Researcher: How does a binder cover a surface where greasy helical side chains lie beside charged and polar groups, which cost energy to take out of water? The target is a resolvase/invertase-type recombinase catalytic domain-containing protein from Bacillota.

Its sequence is: MAKTKILVLVKANPSPFAKEVLQYQEKLIRENIDLSKVTLCGTYRFIGKELNFNSFKESCIIQKIRARSIDQIMIISKNIISSDISVCNDFEYFCNHYGVDLIELSSLFQVMNEIIRILR

The starting design, a 91-residue minibinder, is: SLTDELKKATEKAEKTTRRIAKREGNKEILEIADMLKAHKDNATDDLEENIMLVLATLFELFKFVKLFEEEEKEELTEIVKEIMEIYRRSQ

Computed backbone of the complex, before any changes:
Amino acid sequence: MAKTKILVLVKANPSPFAKEVLQYQEKLIRENIDLSKVTLCGTYRFIGKELNFNSFKESCIIQKIRARSIDQIMIISKNIISSDISVCNDFEYFCNHYGVDLIELSSLFQVMNEIIRILR
Amino acid sequence: SLTDELKKATEKAEKTTRRIAKREGNKEILEIADMLKAHKDNATDDLEENIMLVLATLFELFKFVKLFEEEEKEELTEIVKEIMEIYRRSQ
Repeated sequence: MAKTKILVLVKANPSPFAKEVLQYQEKLIRENIDLSKVTLCGTYRFIGKELNFNSFKESCIIQKIRARSIDQIMIISKNIISSDISVCNDFEYFCNHYGVDLIELSSLFQVMNEIIRILR
Repeated sequence: SLTDELKKATEKAEKTTRRIAKREGNKEILEIADMLKAHKDNATDDLEENIMLVLATLFELFKFVKLFEEEEKEELTEIVKEIMEIYRRSQ
């Protein structure tokens, strides 16, 4: 049975809370993964204002995309790619060219609804 | 700004949390209040990141929900709804 091959990408701005931001993004994404249906090929964690595709970690991601070795990249929001929407769109276009879907998980509404339910 | 609105909502949550901590004599809840204040004070121009930190901290607070009075539950519910509306408008 062929499982969807996914790569998880998490990014935080430099701050005293950067590690907590990364951990929270991983938690939210991991809660939305069904391991009976996916193979987790890797989790890439970055601290920086912008992703730098010339660095070693980012180049590994580019290599996996070009090799067509993954099916999806899962992120919490396209904002982690760049604050510039045109850069986000270019990256998504690049991914799609190699058969990789960029999956944005808008799970913050889910978290807020869960919290409200707990308070009842 | 949306960031300023979030700071105000976070401050409300911090004050409610601190009131609960003082009433209960609970150091863990007091640390959570301090974390909420820190998130307000260190908020950046990245609204989603700011919201993520506040929500993560609120989720830790709500492990103590059995200690909340009904008024505090109502206050915290309204605060989360404010944050939800802030996030909705940013989308």

Modeller: It has to match both shape and polarity. All the structures here are predicted, and every verdict on binding is computed from their interfaces rather than measured. Each substitution is made in the working design, meaning the best so far, and compared with it.

Researcher: In the binder's third helix, Glu49 touches the target's Asn13 and Val21, and hydrogen-bonds to Asn13, including its backbone. What does E49T do?

Modeller: It is strongly disfavored by the calculation. No reliable placement emerges, so the new contacts are unknown. Threonine is probably too short to reach glutamate's hydrogen-bonding partners.

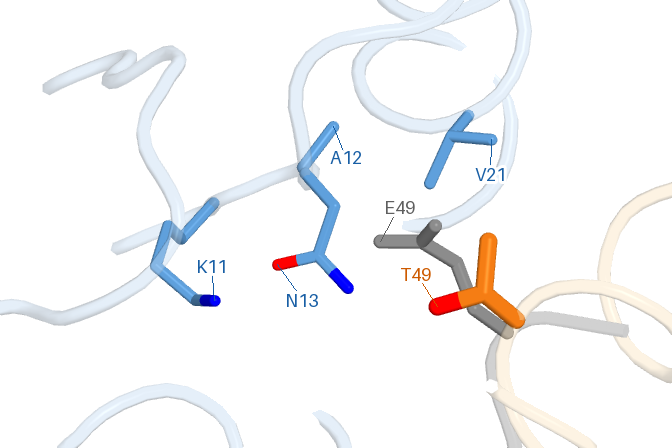
E49T, with the old side chain in gray, the new one in orange, and target residues Lys11, Ala12, Asn13 and Val21 in blue. Throughout, dashed lines are the polar contacts of just the one model drawn; the text goes by what most predictions agree on, which may be fewer bonds.

Researcher: Leu76, in the binder's fourth helix, rests against target Leu119. How does L76I fare?

Modeller: It is expected to reduce affinity. The complex is too uncertain to read, but moving the branch closer to the backbone may spoil the fit despite the unchanged volume.

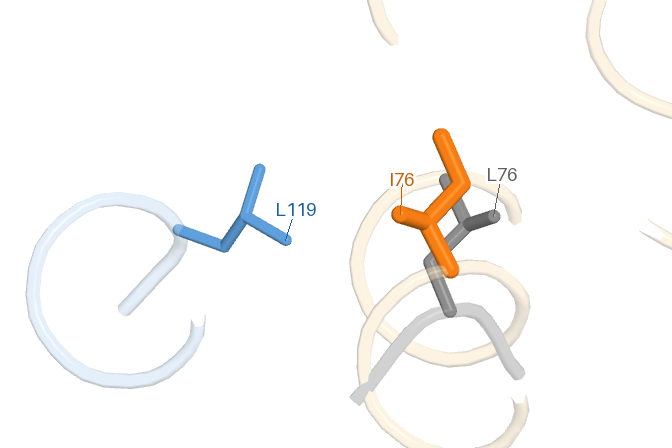
L76I beside target Leu119.

Researcher: L55I makes that exchange in the third helix, where binder Leu55 meets target Val111 and Met112. What happens there?

Modeller: This design is less likely to bind, by the model, and has no dependable pose. Isoleucine's shape, or its weaker preference for helices, could be responsible.

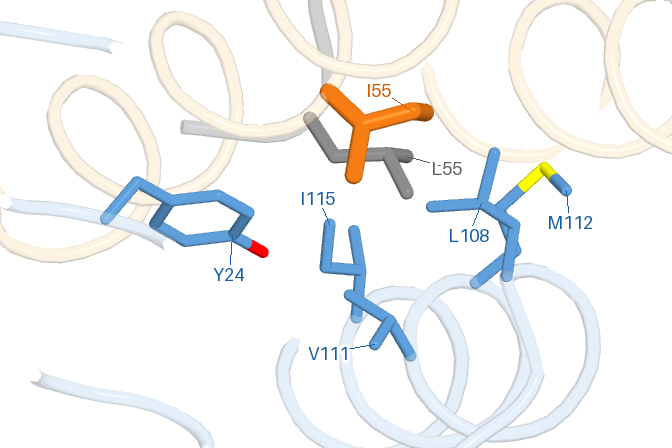
L55I among target Tyr24, Leu108, Val111, Met112 and Ile115.

Researcher: His39, in the binder's second helix, lies against target Phe17. What about H39L?

Modeller: A large loss of affinity is predicted. The model cannot place this binder with confidence, so it is only an inference that a flat ring suits the target's phenylalanine better than a branched chain does.

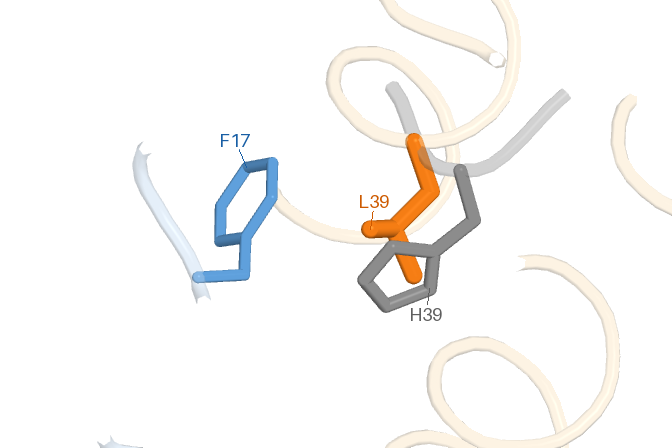
H39L next to target Phe17.

Researcher: E49L puts a hydrophobic residue where the binder's glutamate meets target Asn13 and Val21. How does that compare?

Modeller: The calculation disfavors it heavily and gives no trustworthy arrangement. Leucine might suit the target's valine, but its side chain cannot replace the hydrogen bonds.

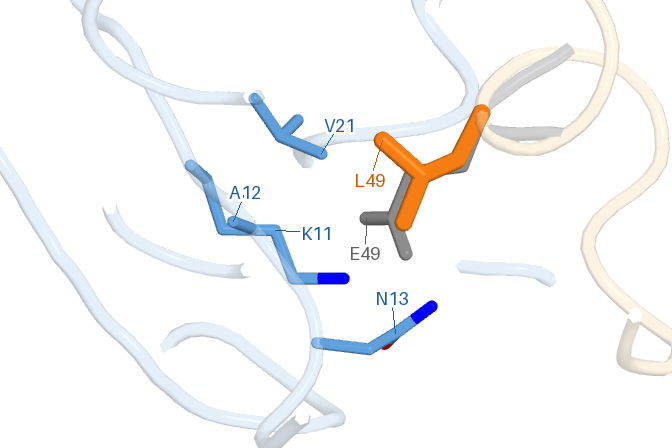
E49L laid onto the earlier design's pose, with target Lys11, Ala12, Asn13 and Val21.

Researcher: Binder Val80, in the fourth helix, sits against target Met112, Ile115 and Ile116. What follows from V80Y?

Modeller: Binding becomes much less likely, by the model. The geometry is unresolved, though tyrosine is plausibly too bulky for the space between these helices. The starting sequence remains the working design.

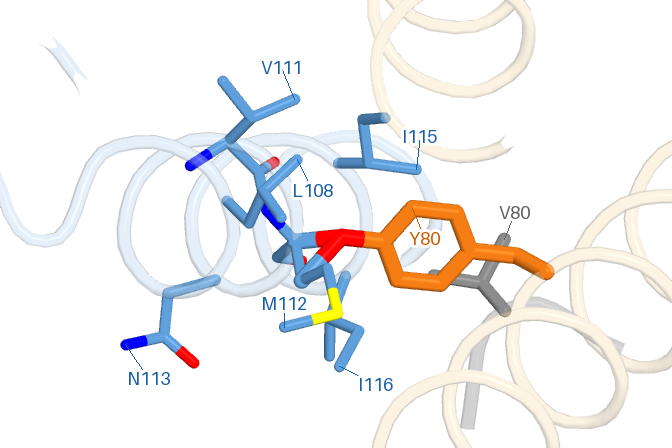
V80Y with nearby target residues, including Met112, Ile115 and Ile116.

Researcher: Phe62, in the binder's third helix, contacts target Ile115 and Leu119. What does F62V do?

Modeller: It is expected to enhance affinity greatly, and it enters the working design. Binder Val62 touches target Ile118 and Leu119. Elsewhere, binder Leu53 gains contact with target Glu20, and binder Phe59 with target Glu114, while binder Val80 and Lys81 ease away from target Ile115 and Ile116, respectively. Removing the large ring seems to let the helices settle differently.

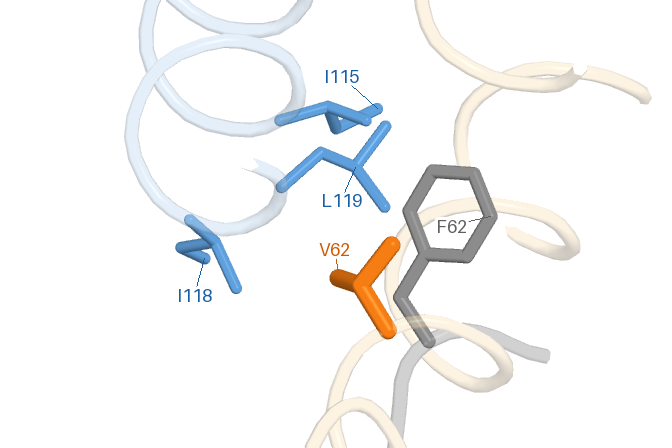
F62V with target Ile115, Ile118 and Leu119.

Researcher: Asp46, in a binder loop, hydrogen-bonds to target Asn13. How is D46Q judged?

Modeller: Predicted affinity is about the same, so aspartate stays. Glutamine keeps the hydrogen bond and also leans on target Asn13, to which binder Glu49 gains a hydrogen bond. The cost of ordering a longer side chain may offset these additions.

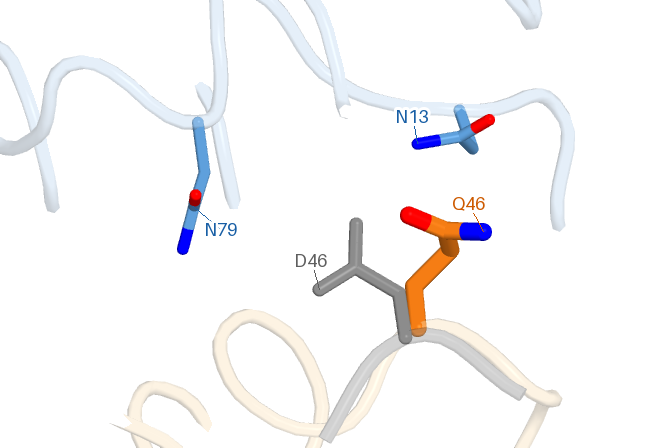
D46Q near target Asn13 and Asn79.

Researcher: Ala56, in the binder's third helix, touches target Tyr24. What about A56K?

Modeller: The calculation favors it, and it is carried forward with F62V. Lysine retains the tyrosine contact and reaches target Glu20, forming a salt bridge. Its hydrocarbon stem and charged tip probably suit a spot where a ring neighbors an acid.

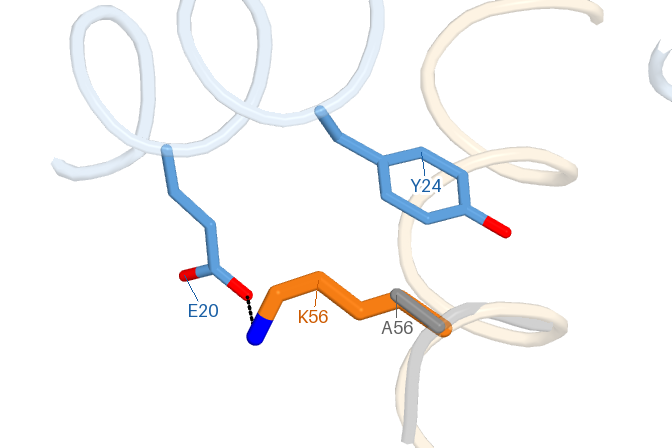
A56K with target Glu20 and Tyr24.

Researcher: Binder Met52, also in the third helix, reaches target Tyr24, Gln25, Ile76 and Leu108. What is the result of M52V?

Modeller: It is expected to reduce affinity sharply. Valine keeps only target Tyr24 and Leu108. Binder Ala38 gains target Phe17, but binder Glu49 loses target Ala12 and binder Leu53 loses target Glu20. Valine appears too short to span the pocket, and the surrounding interface shifts.

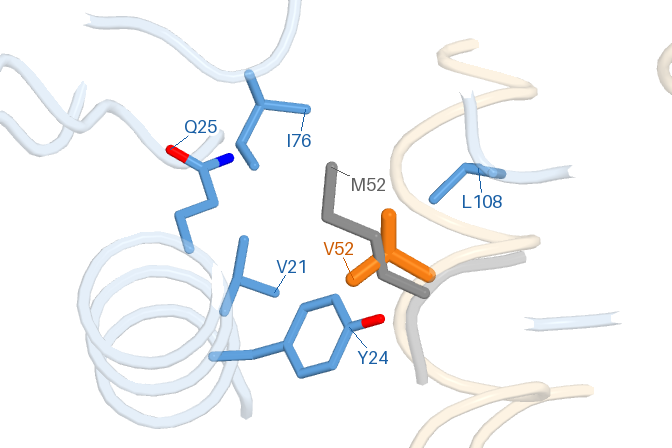
M52V among target Val21, Tyr24, Gln25, Ile76 and Leu108.

Researcher: And M52I, replacing that methionine in the same pocket?

Modeller: That is disfavored too, though less severely. Isoleucine touches target Tyr24, Gln25 and Leu108 but misses Ile76. Both substitutions suggest that methionine's long, unbranched reach matters, and it stays in the working design.

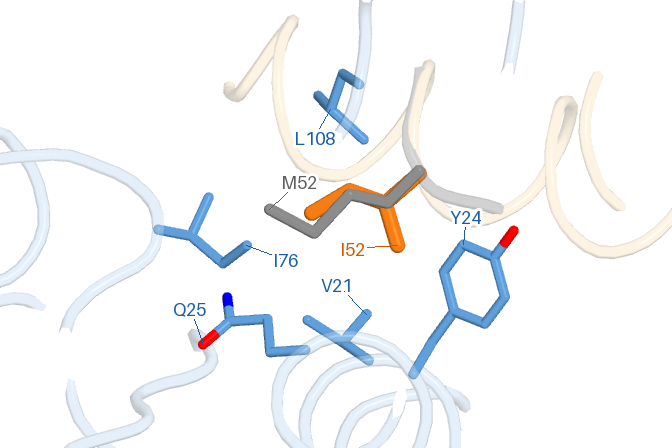
M52I among target Val21, Tyr24, Gln25, Ile76 and Leu108.

Researcher: Binder Lys81, in the fourth helix, now only grazes target Ile116. What does K81Q change?

Modeller: The calculation is essentially indifferent, and lysine is retained. Glutamine makes the same glancing contact, so this position probably contributes little.

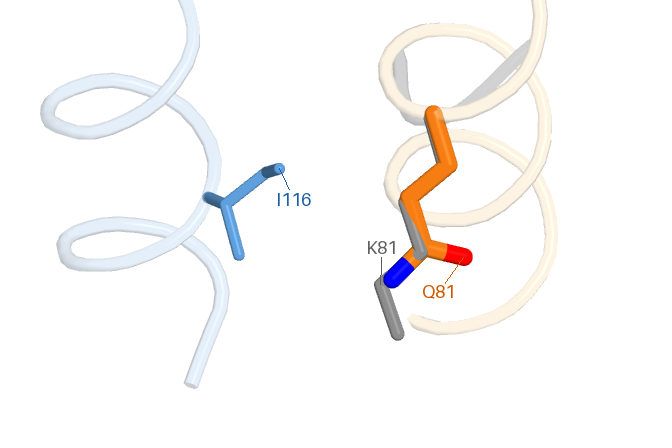
K81Q beside target Ile116.

Researcher: In the working design, binder Glu49 touches target Ala12, Asn13 and Val21, with a hydrogen bond to the Asn13 backbone. How does E49S fare?

Modeller: This design is far less likely to bind, by the model. Serine makes no consistent contact with the target. Binder Glu48 gains target Leu108, but binder His39 loses target Phe17, and binder Leu53 loses target Glu20 and Val21. The long glutamate at position 49 may hold this whole region in place.

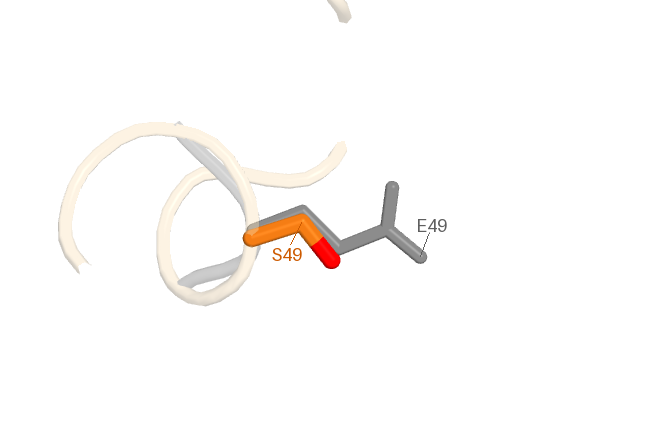
E49S, with the old binder laid onto the new pose and no target residue close enough to draw.

Researcher: E49N offers an amide in place of the carboxylate that bonds to that backbone. What is the verdict?

Modeller: It is strongly disfavored. Asparagine finds no lasting partner, binder His39 and Asn42 both lose target Phe17, and binder Glu48 loses its hydrogen bond to target Ser77. Taken with threonine, leucine and serine, this suggests a need for both reach and a hydrogen-bond acceptor.

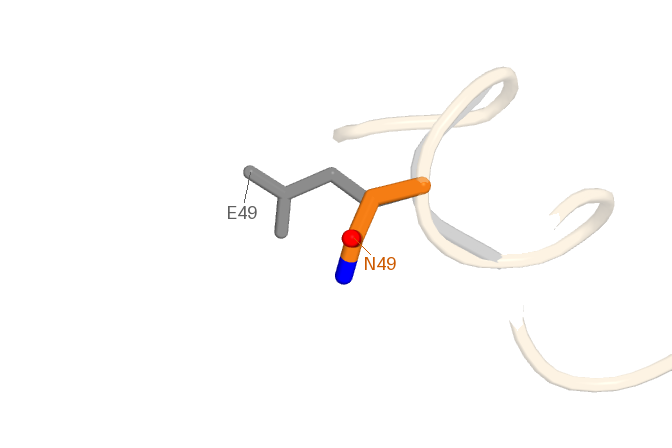
E49N, with the old binder overlaid on the new pose and no target residue near enough to show.

Researcher: Val65, in the binder's third helix, lies against target Ile118 and Leu119. What about V65Y?

Modeller: Expected affinity falls steeply. Tyrosine keeps target Ile118 but loses Leu119, and binder Ile83 loses target Met112. Binder Glu48 gains contact with target Leu108, and binder Glu49 a hydrogen bond to target Asn13, evidently without compensating. The large ring probably disturbs the hydrophobic packing.

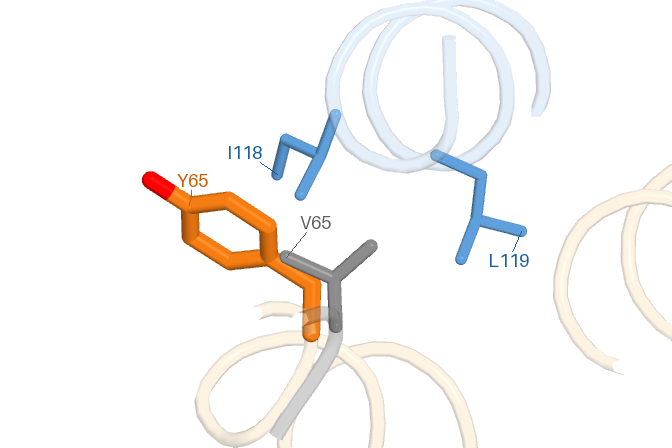
V65Y with target Ile118 and Leu119.

Researcher: Binder Val62 also touches target Ile118 and Leu119. What happens with V62D?

Modeller: The design is about as likely to bind, by the model, so valine stays. Aspartate touches only target Ile118, while binder Lys73 picks up target Leu119. Since valine and aspartate fare alike, the earlier gain probably owes more to removing phenylalanine's bulk than to valine's greasiness.

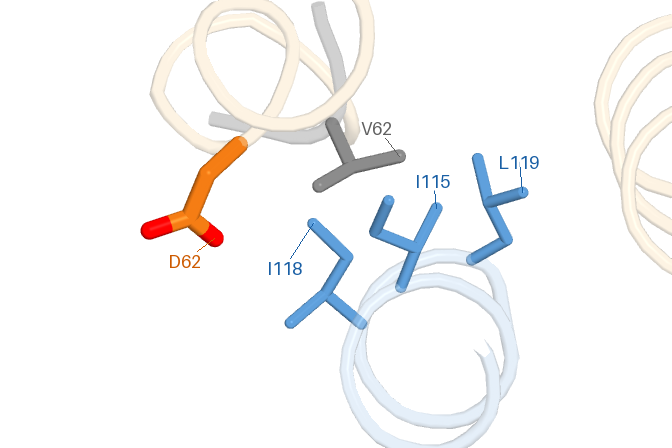
V62D with target Ile115, Ile118 and Leu119.

Researcher: Phe59, in the binder's third helix, contacts target Glu114, Ile115 and Ile118. What does F59E do?

Modeller: It is expected to enhance affinity, and it joins the working design. Glutamate hydrogen-bonds to target Tyr24, forms a salt bridge with target Lys27, and lies against target Tyr24, Val111 and Ile115. Its stem probably preserves some hydrophobic contact while its carboxylate finds polar partners that phenylalanine cannot satisfy.

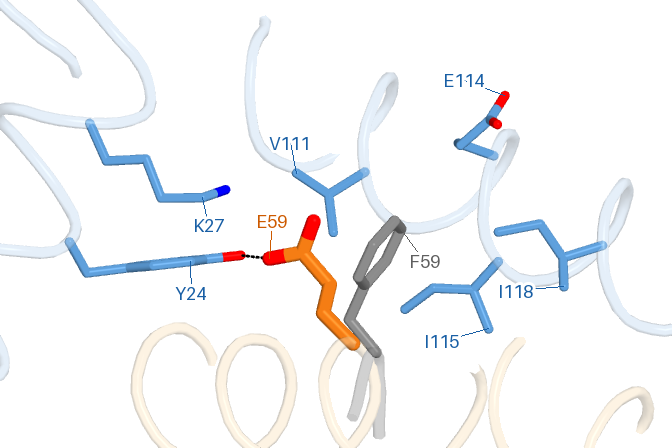
F59E among target Tyr24, Lys27, Val111, Glu114, Ile115 and Ile118.

Researcher: Which design comes out best overall?

Modeller: The one combining F62V, A56K and F59E. The calculation strongly favors it over the start, and its interface is predicted with confidence.

Its sequence is: SLTDELKKATEKAEKTTRRIAKREGNKEILEIADMLKAHKDNATDDLEENIMLVLKTLEELVKFVKLFEEEEKEELTEIVKEIMEIYRRSQ

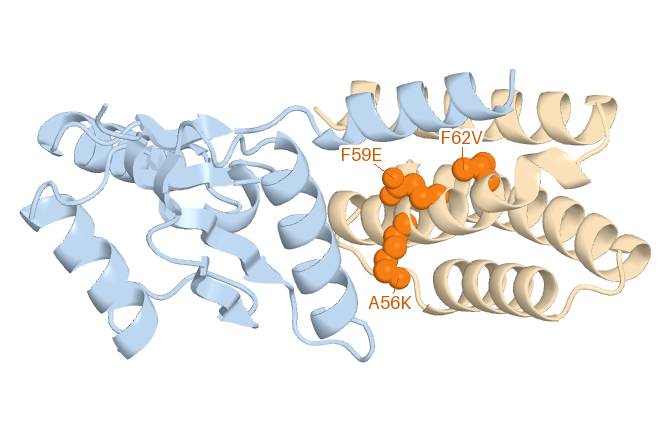
The whole final complex, with the target in pale blue, the binder in pale orange, and the side chains changed by F62V, A56K and F59E as orange spheres.

Researcher: What does this target want from a binder?

Modeller: The predictions favor long side chains at two anchors: binder Glu49, reaching the backbone of target Asn13, and binder Met52, spanning the pocket from target Tyr24 to Ile76. They also prefer histidine to leucine at binder position 39, against target Phe17.

Along the target's hydrophobic terminal helix, they favor leucine at binder positions 55 and 76, valine at 65 and 80, and a small residue at 62. Binder Ile83, Met84 and Tyr87 also cover this helix, although no substitution tests them.

Around target Tyr24, they favor long, charged residues: glutamate at binder position 59, facing target Lys27, and lysine at 56. That lysine keeps its tyrosine contact in the final model but not its salt bridge to target Glu20, so that pairing is less certain.

The predictions argue against shortening the anchors, swapping those leucines for isoleucine, or placing bulky aromatic rings at binder positions 62, 65 and 80.